The target is an archaeal PRC-barrel domain-containing protein.

Target sequence: MVLELNVTERKDVITKDGKKIGTLIGANVDTKTWTVLTLVVEVFKEVIEDLKIKKSVLKAPKITLKTDIVSVVGDVVQLSVDIKELKDYI

Starting nanobody, numbered sequentially along the chain: QVQLVESGGGLVQAGGSLRLSCAASRSVLSKLVVGWYRQAPGKQRELVADIGTGGSTRYADSVKGRFTIARDNAKNTAYLQMNSLKPEDTAVYYCNAGLDGRLFLSLWGQGTQVTVSS

This is the structural model for those sequences.
Amino acid sequence: MVLELNVTERKDVITKDGKKIGTLIGANVDTKTWTVLTLVVEVFKEVIEDLKIKKSVLKAPKITLKTDIVSVVGDVVQLSVDIKELKDYI
Amino acid sequence: QVQLVESGGGLVQAGGSLRLSCAASRSVLSKLVVGWYRQAPGKQRELVADIGTGGSTRYADSVKGRFTIARDNAKNTAYLQMNSLKPEDTAVYYCNAGLDGRLFLSLWGQGTQVTVSS
Repeated sequence: MVLELNVTERKDVITKDGKKIGTLIGANVDTKTWTVLTLVVEVFKEVIEDLKIKKSVLKAPKITLKTDIVSVVGDVVQLSVDIKELKDYI
Repeated sequence: QVQLVESGGGLVQAGGSLRLSCAASRSVLSKLVVGWYRQAPGKQRELVADIGTGGSTRYADSVKGRFTIARDNAKNTAYLQMNSLKPEDTAVYYCNAGLDGRLFLSLWGQGTQVTVSS
């Protein structure tokens, strides 16, 4: 079973090439291993359009990102890939 | 999606007692740190008490000796027994269940109002 957990404070999510793509809003955790499988990110509309991601009808769309591209979690979430590579990890 | 549902709030006179309950919609609570937080209007949400997966407890100084947190993993429920209530305890009380007792990754309930009259 996968458990979606939410963050208390949203953190900006920034690509290796310095692009702010949105904010971290949560994570999906595997309840058998209790490991984080993916991060849930609310992505800015302009980024969705640039990456040609399917939009949500009622609010800024959410994407899930594989954790292997997370470099650092601090005041921001720093990714280890450039924005042009991001689609490969959704 | 797992939901946390608080119950047991209400209006009580100073010196009285209430017991809050936090029930999870799935059997996951035994693996999470469960905490109670409270927030009065216009104030920051503050920790009241939490209880770890191993049963260790923490309490805010303002509630020590008056409040007791407990969990019943078989019922997938946590409790906050509130005794000797004071008007300053008036707040919305929220259940939180998260990893390692930190608020980084967790679930929040919708809250239950506790009002303590003089």

Every structure here is computed rather than measured, as is every judgment of whether a change helps, harms or preserves binding.

Is the L32D+F104P mutant worth synthesizing for tighter binding? No, it is predicted to bind far worse than the starting design, our first baseline. The binder's Leu32, in CDR1, rests against target Trp34, while its Phe104, in CDR3, only grazes target Asn6, Val7 and Thr8. The mutant has no reliable binding pose. Aspartate brings charge to a hydrophobic contact and proline restricts the backbone, so either could be responsible.

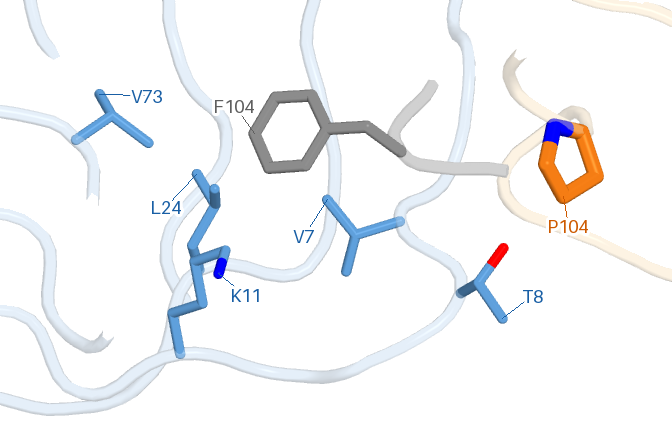
F104P overlaid on the baseline pose near target Val7, Thr8 and Lys11, with the old side chain gray, the new one orange and target residues blue. These views use one predicted model apiece and draw its polar contacts as dashes; the text goes by what most predictions agree on, which may be fewer bonds.

Does F104Y+L107I improve recognition of the target? No, predicted recognition is about the same. The binder's Tyr104 forms a backbone hydrogen bond with target Thr8, which does not involve its new hydroxyl. Ile107, also in CDR3, lies against target Leu5 as leucine did. The baseline stays.

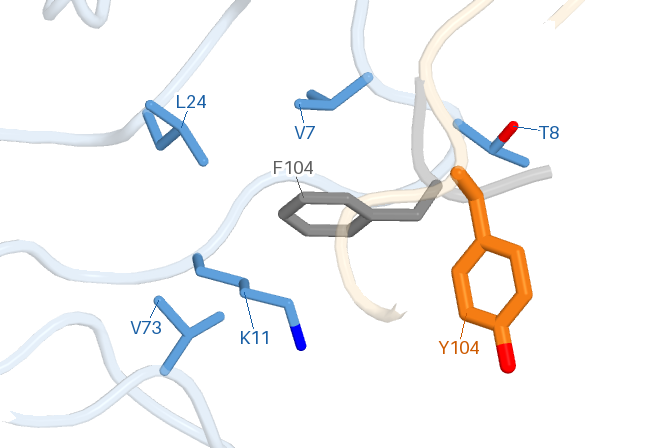
F104Y near target Val7, Thr8, Lys11 and Val73.

What happens to binding in the L32G mutant? It is predicted to fall sharply, with no dependable pose. Glycine removes the binder side chain that touched target Trp34 and loosens the backbone. This substitution comes alone, so it shows that position 32 matters in its own right.

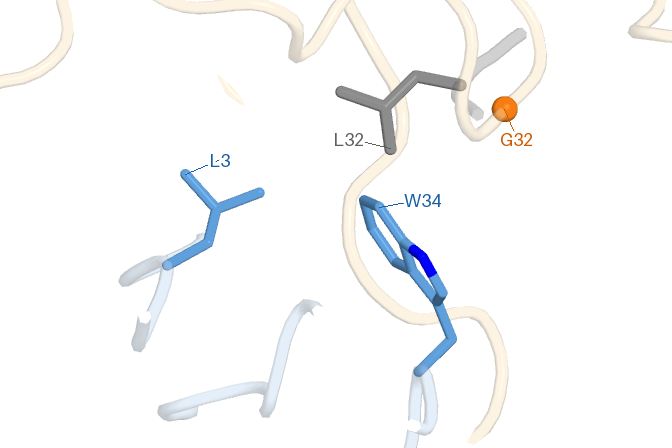
L32G overlaid on the baseline pose near target Leu3 and Trp34.

Consider R102F: does it raise, lower or preserve binding? It raises predicted binding, and this mutant becomes the baseline. A charged CDR3 side chain gives way to an aromatic one, but neither holds a steady contact with the target, so direct contacts do not explain the gain.

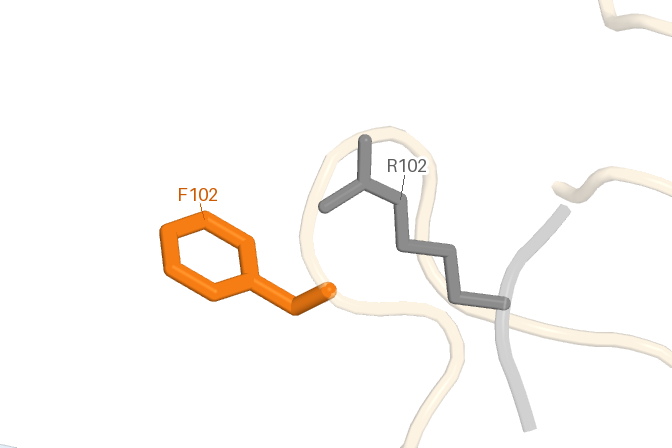
R102F, with the old binder overlaid on the new pose.

Would L107F be worth making? No, it is expected to bind far worse. The binder's Leu107 sits against target Leu5, but with phenylalanine there, no convincing pose emerges. Isoleucine was tolerated earlier, which suggests that the ring is too bulky or rigid for this spot.

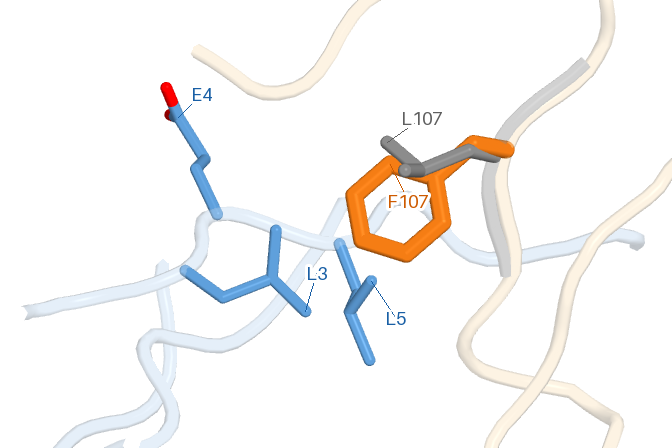
L107F overlaid on the baseline pose near target Leu3, Glu4 and Leu5.

Is the target better recognized with F104H+L107V? No, predicted recognition worsens. In this baseline, the binder's Phe104 has a backbone hydrogen bond to target Thr8 and leans on target Lys11 and Val73. The more polar His104 gives these up and simply touches Thr8, while Val107 still meets target Leu5.

Elsewhere, binder Arg26 gains a hydrogen bond to the backbone of target Val2, and binder Leu99 reaches target Val29. The losses at 104 may outweigh these gains, though the two substitutions cannot be separated.

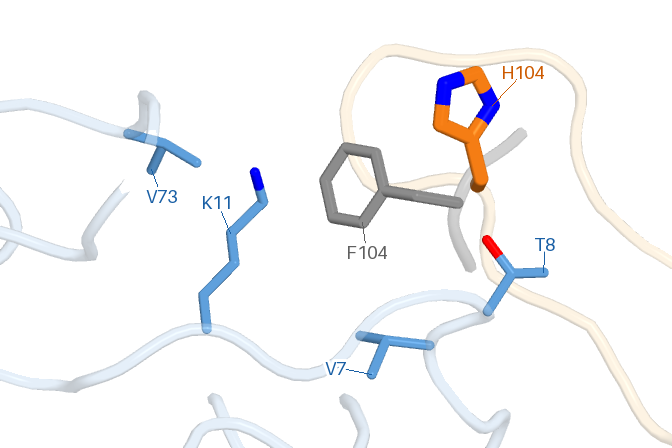
F104H near target Thr8, Lys11 and Val73.

How does binding respond to S106V? It likely stays put, and so does the baseline. The binder's Ser106, in CDR3, hydrogen-bonds to target Asn6 backbone to backbone, which valine can do equally well. Val106 adds a contact with target Thr8, but binder Leu107 loses touch with target Leu5.

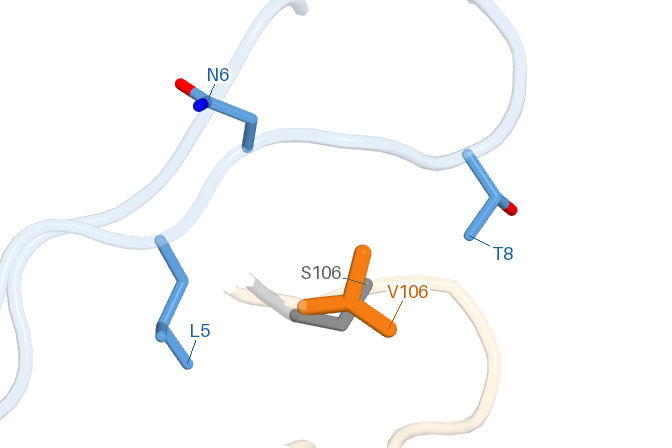
S106V near target Leu5, Asn6 and Thr8.

Take L99A: is binding raised, lowered or preserved? It is greatly lowered in the prediction, and no trustworthy pose remains. The binder's Leu99, in CDR3, spans target Leu5 and Trp34. Alanine is nonpolar too, but its single methyl group is probably too short to bridge them.

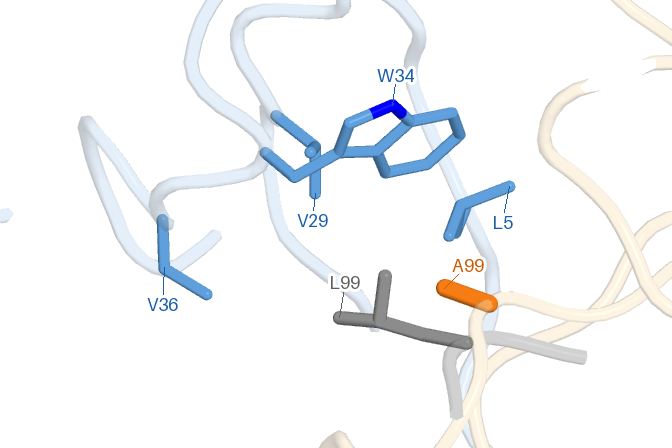
L99A near target Leu5, Val29 and Trp34.

If tighter binding is the goal, is L32N a good candidate? No, predicted binding is far weaker, with no settled pose. Asparagine is close to leucine in size, but offers target Trp34 a polar amide. Alongside the glycine and aspartate mutants, this suggests that binder position 32 needs hydrophobic bulk.

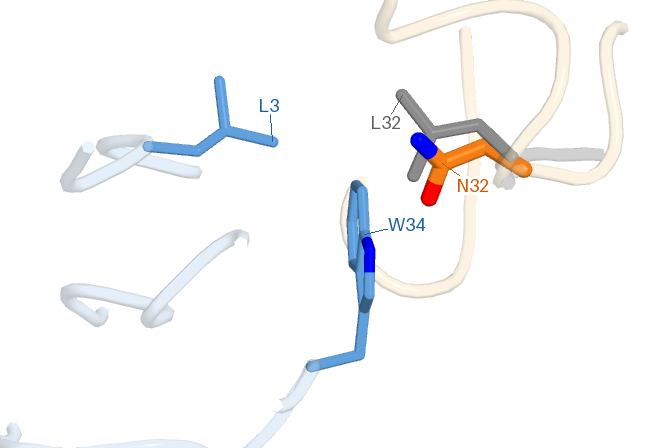
L32N overlaid on the baseline pose near target Leu3 and Trp34.

Does L99F+S106R confer improved recognition? No, modelled recognition declines, and the binder shifts on the target. Its Phe99 touches target Leu5, Val29 and Trp34, but Arg106 loses the backbone bond to target Asn6 and only brushes target Val7 and Thr8.

In the shifted pose, binder Gln1, Val2 and Phe102 pick up target Asn6, Leu5 and Val36, respectively. Binder Leu32 leaves target Trp34, however, and Phe104 loses both its bond to target Thr8 and its contact with target Lys11. Either larger side chain might be displacing the loop.

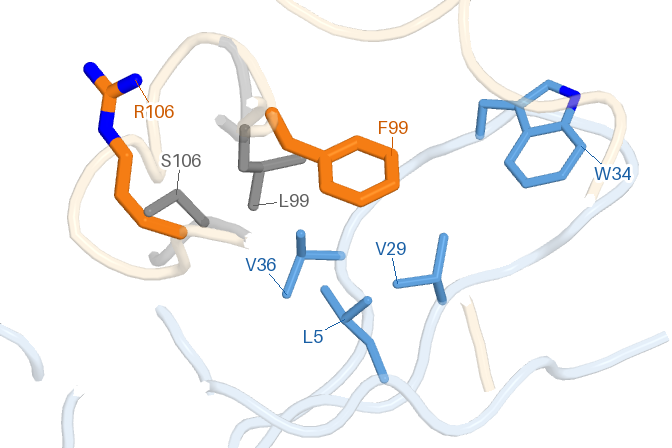
L99F+S106R near target Leu5, Val29 and Trp34, with the old binder overlaid on the new pose.

What does K31H+S106T do to binding? It likely changes little, and the baseline is kept. The binder's His31, in CDR1, rests on target Trp34 as lysine did. Thr106 behaves like the similarly shaped valine, keeping the backbone bond to target Asn6 and touching target Thr8, while binder Leu107 lets go of target Leu5.

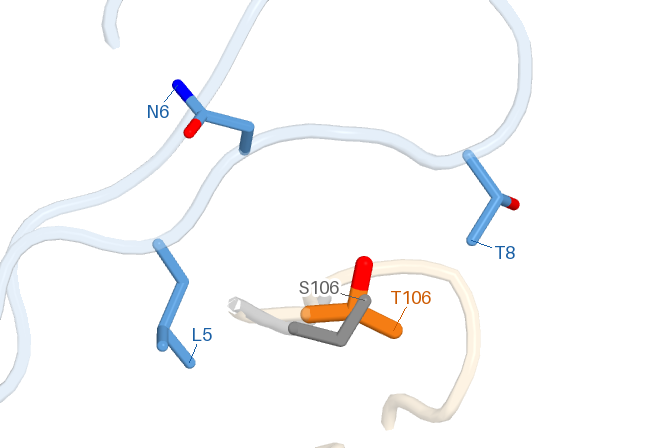
S106T near target Leu5, Asn6 and Thr8.

Consider L105P: does binding rise, fall or hold? It is predicted to fall steeply, leaving no credible pose. The binder's Leu105 lies on target Leu5, Gly26 and Ala27, between two CDR3 residues that hydrogen-bond to the target's backbone. Proline shortens the side chain's reach and may also distort this stretch.

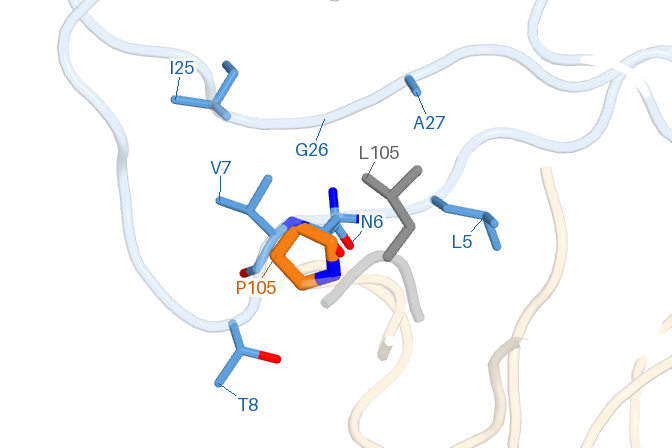
L105P overlaid on the baseline pose near target Leu5, Gly26 and Ala27.

Does S106E merit synthesis as a tighter binder? Yes, it is predicted to bind far better, and it becomes the baseline. The binder's Glu106 keeps the backbone bond to target Asn6 and touches target Thr8. Binder Phe102 now reaches target Val36 and Val73, and Leu99 adds target Val29. Meanwhile, binder Phe104 leaves target Lys11 and Val73, and Leu107 leaves target Leu5.

Valine and threonine touched Thr8 without benefit, so that contact alone cannot explain the gain. Glutamate may help CDR3 settle onto the hydrophobic surface, but no salt bridge appears and the cause is uncertain.

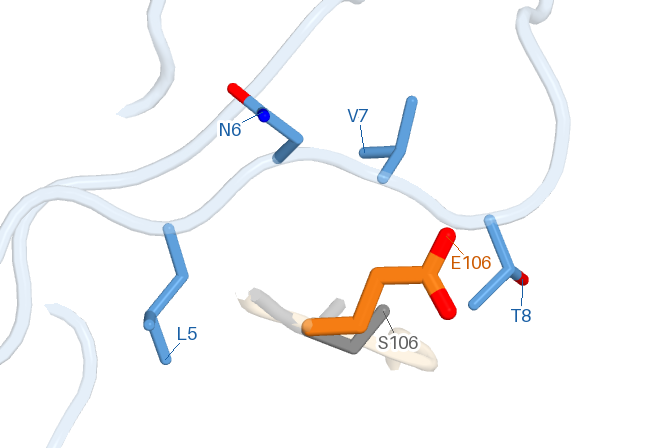
S106E near target Leu5, Asn6 and Thr8.

Does recognition improve with L103I+F104M? Yes, it is predicted to, and both CDR3 substitutions join the baseline. The binder's Ile103 lies against target Leu24 and Val73, as leucine did. Met104 retains both the backbone bond and the packing with target Thr8. A subtly better fit is plausible, but the unchanged contacts do not explain the gain or credit either substitution.

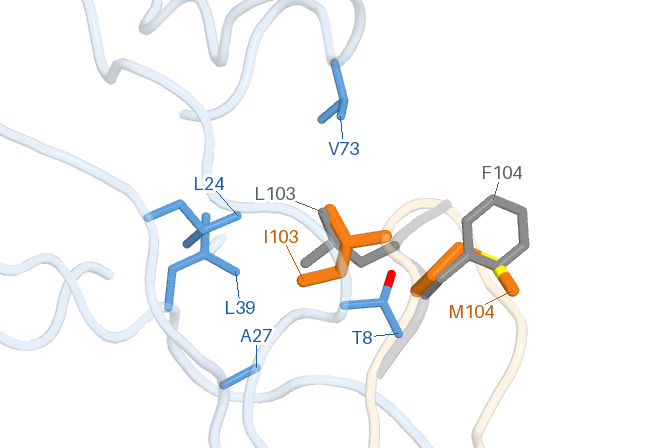
L103I+F104M near target Thr8, Leu24 and Val73.

What becomes of binding with L105S? It likely drops a long way, and the pose is no longer reliable. In this baseline, the binder's Leu105 covers target Leu5, Val7 and Ala27. Serine is short and polar, a poor match for that nonpolar patch.

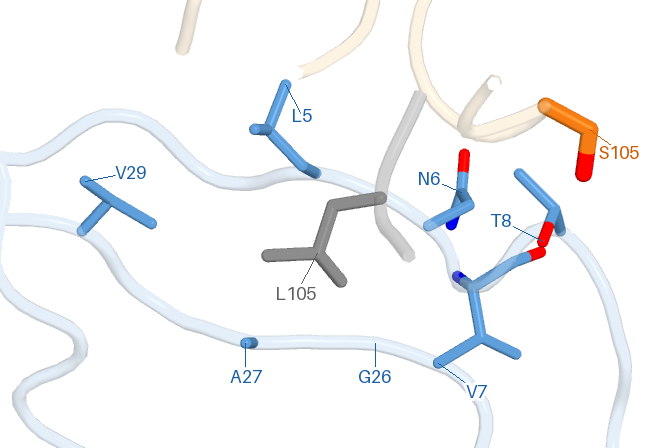
L105S overlaid on the baseline pose near target Leu5, Val7 and Ala27.

Now take L105G: does it raise, lower or preserve binding? It lowers predicted binding severely, again without a dependable pose. Glycine leaves no side chain to cover target Leu5, Val7 and Ala27. Proline, serine and glycine affect the backbone very differently, so their shared loss of leucine's hydrophobic reach is the simplest explanation.

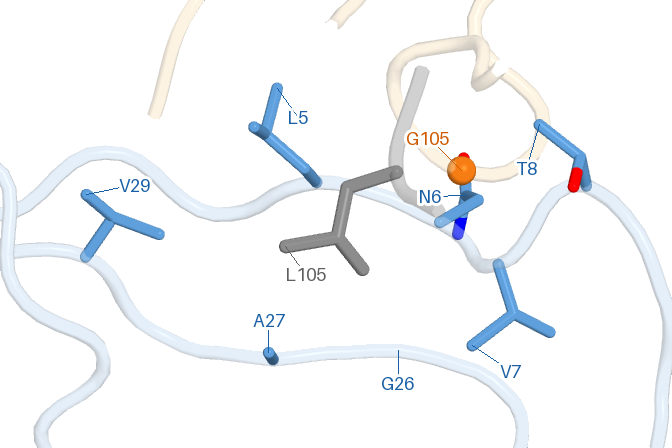
L105G overlaid on the baseline pose near target Leu5, Val7 and Ala27.

Is L99V+L105G worth synthesizing? No, it is expected to bind far worse and has no convincing pose. The binder loses Leu105 from its patch and shortens residue 99, which touched target Leu5, Val29 and Trp34. L105G is highly damaging alone, so this mutant says little about valine at 99.

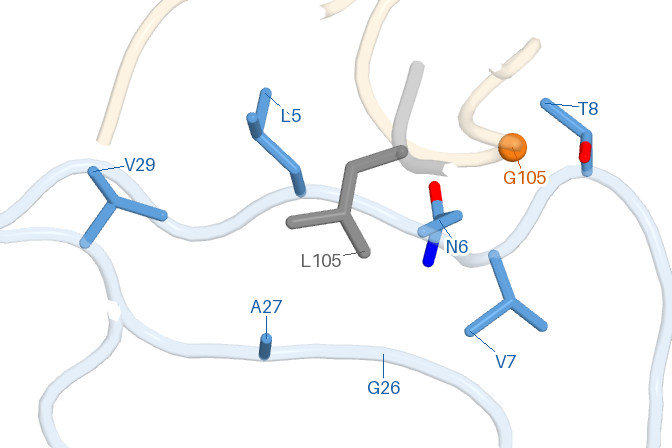
L105G from the double mutant, overlaid on the baseline pose near target Leu5, Val7 and Val29.

Does G54D+G101T give better recognition? No, predicted recognition is essentially unaffected, and neither substitution is kept. Binder position 54, in CDR2, has no lasting target contact as glycine or aspartate. Thr101, in CDR3, touches target Val36 where glycine made no steady contact, but the pair brings no net benefit.

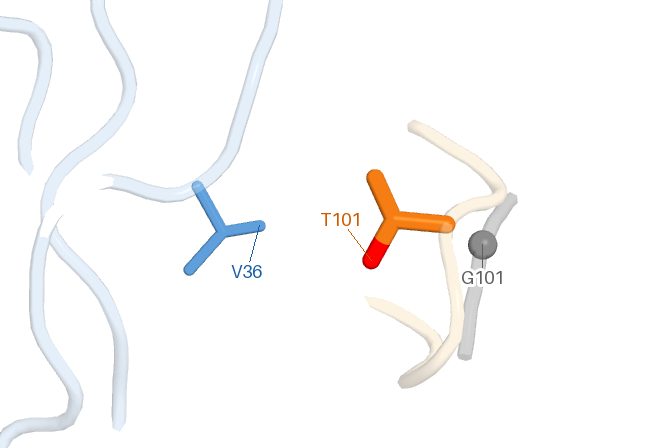
G101T near target Val36.

The best design overall carries R102F+L103I+F104M+S106E. It has a confidently modelled interface and is predicted to bind far better than the starting nanobody.

Final sequence: QVQLVESGGGLVQAGGSLRLSCAASRSVLSKLVVGWYRQAPGKQRELVADIGTGGSTRYADSVKGRFTIARDNAKNTAYLQMNSLKPEDTAVYYCNAGLDGFIMLELWGQGTQVTVSS

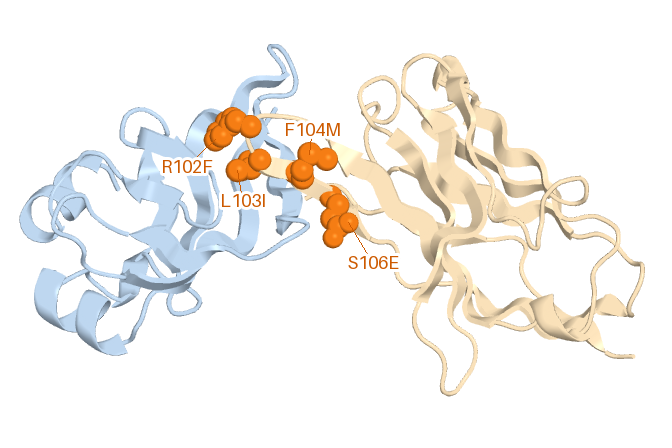
The final complex, with the target pale blue, the binder pale orange and side chains that differ from the start as orange spheres.

Against this target, the predictions favor hydrophobic side chains laid across its strands. Three binder leucines appear essential: Leu32 on target Trp34, Leu99 on target Leu5, Val29 and Trp34, and Leu105 on target Leu5, Val7 and Ala27. Binder Phe102 extends this cover to target Val36, Leu39 and Val73, and Ile103 to target Leu24 and Val73. Around the edges, binder Val28 and Lys31 also meet target Trp34, while Gln1, Val2 and Arg26 contact the target's N-terminal residues.

The predictions also favor keeping the backbone hydrogen bonds from binder positions 104 and 106 to target Thr8 and Asn6. Glutamate does best at 106, and methionine serves well at 104 alongside Ile103. They disfavor small or polar replacements at 32 and 105, proline at 105, alanine at 99, phenylalanine at 107, and the combinations F104H+L107V and L99F+S106R.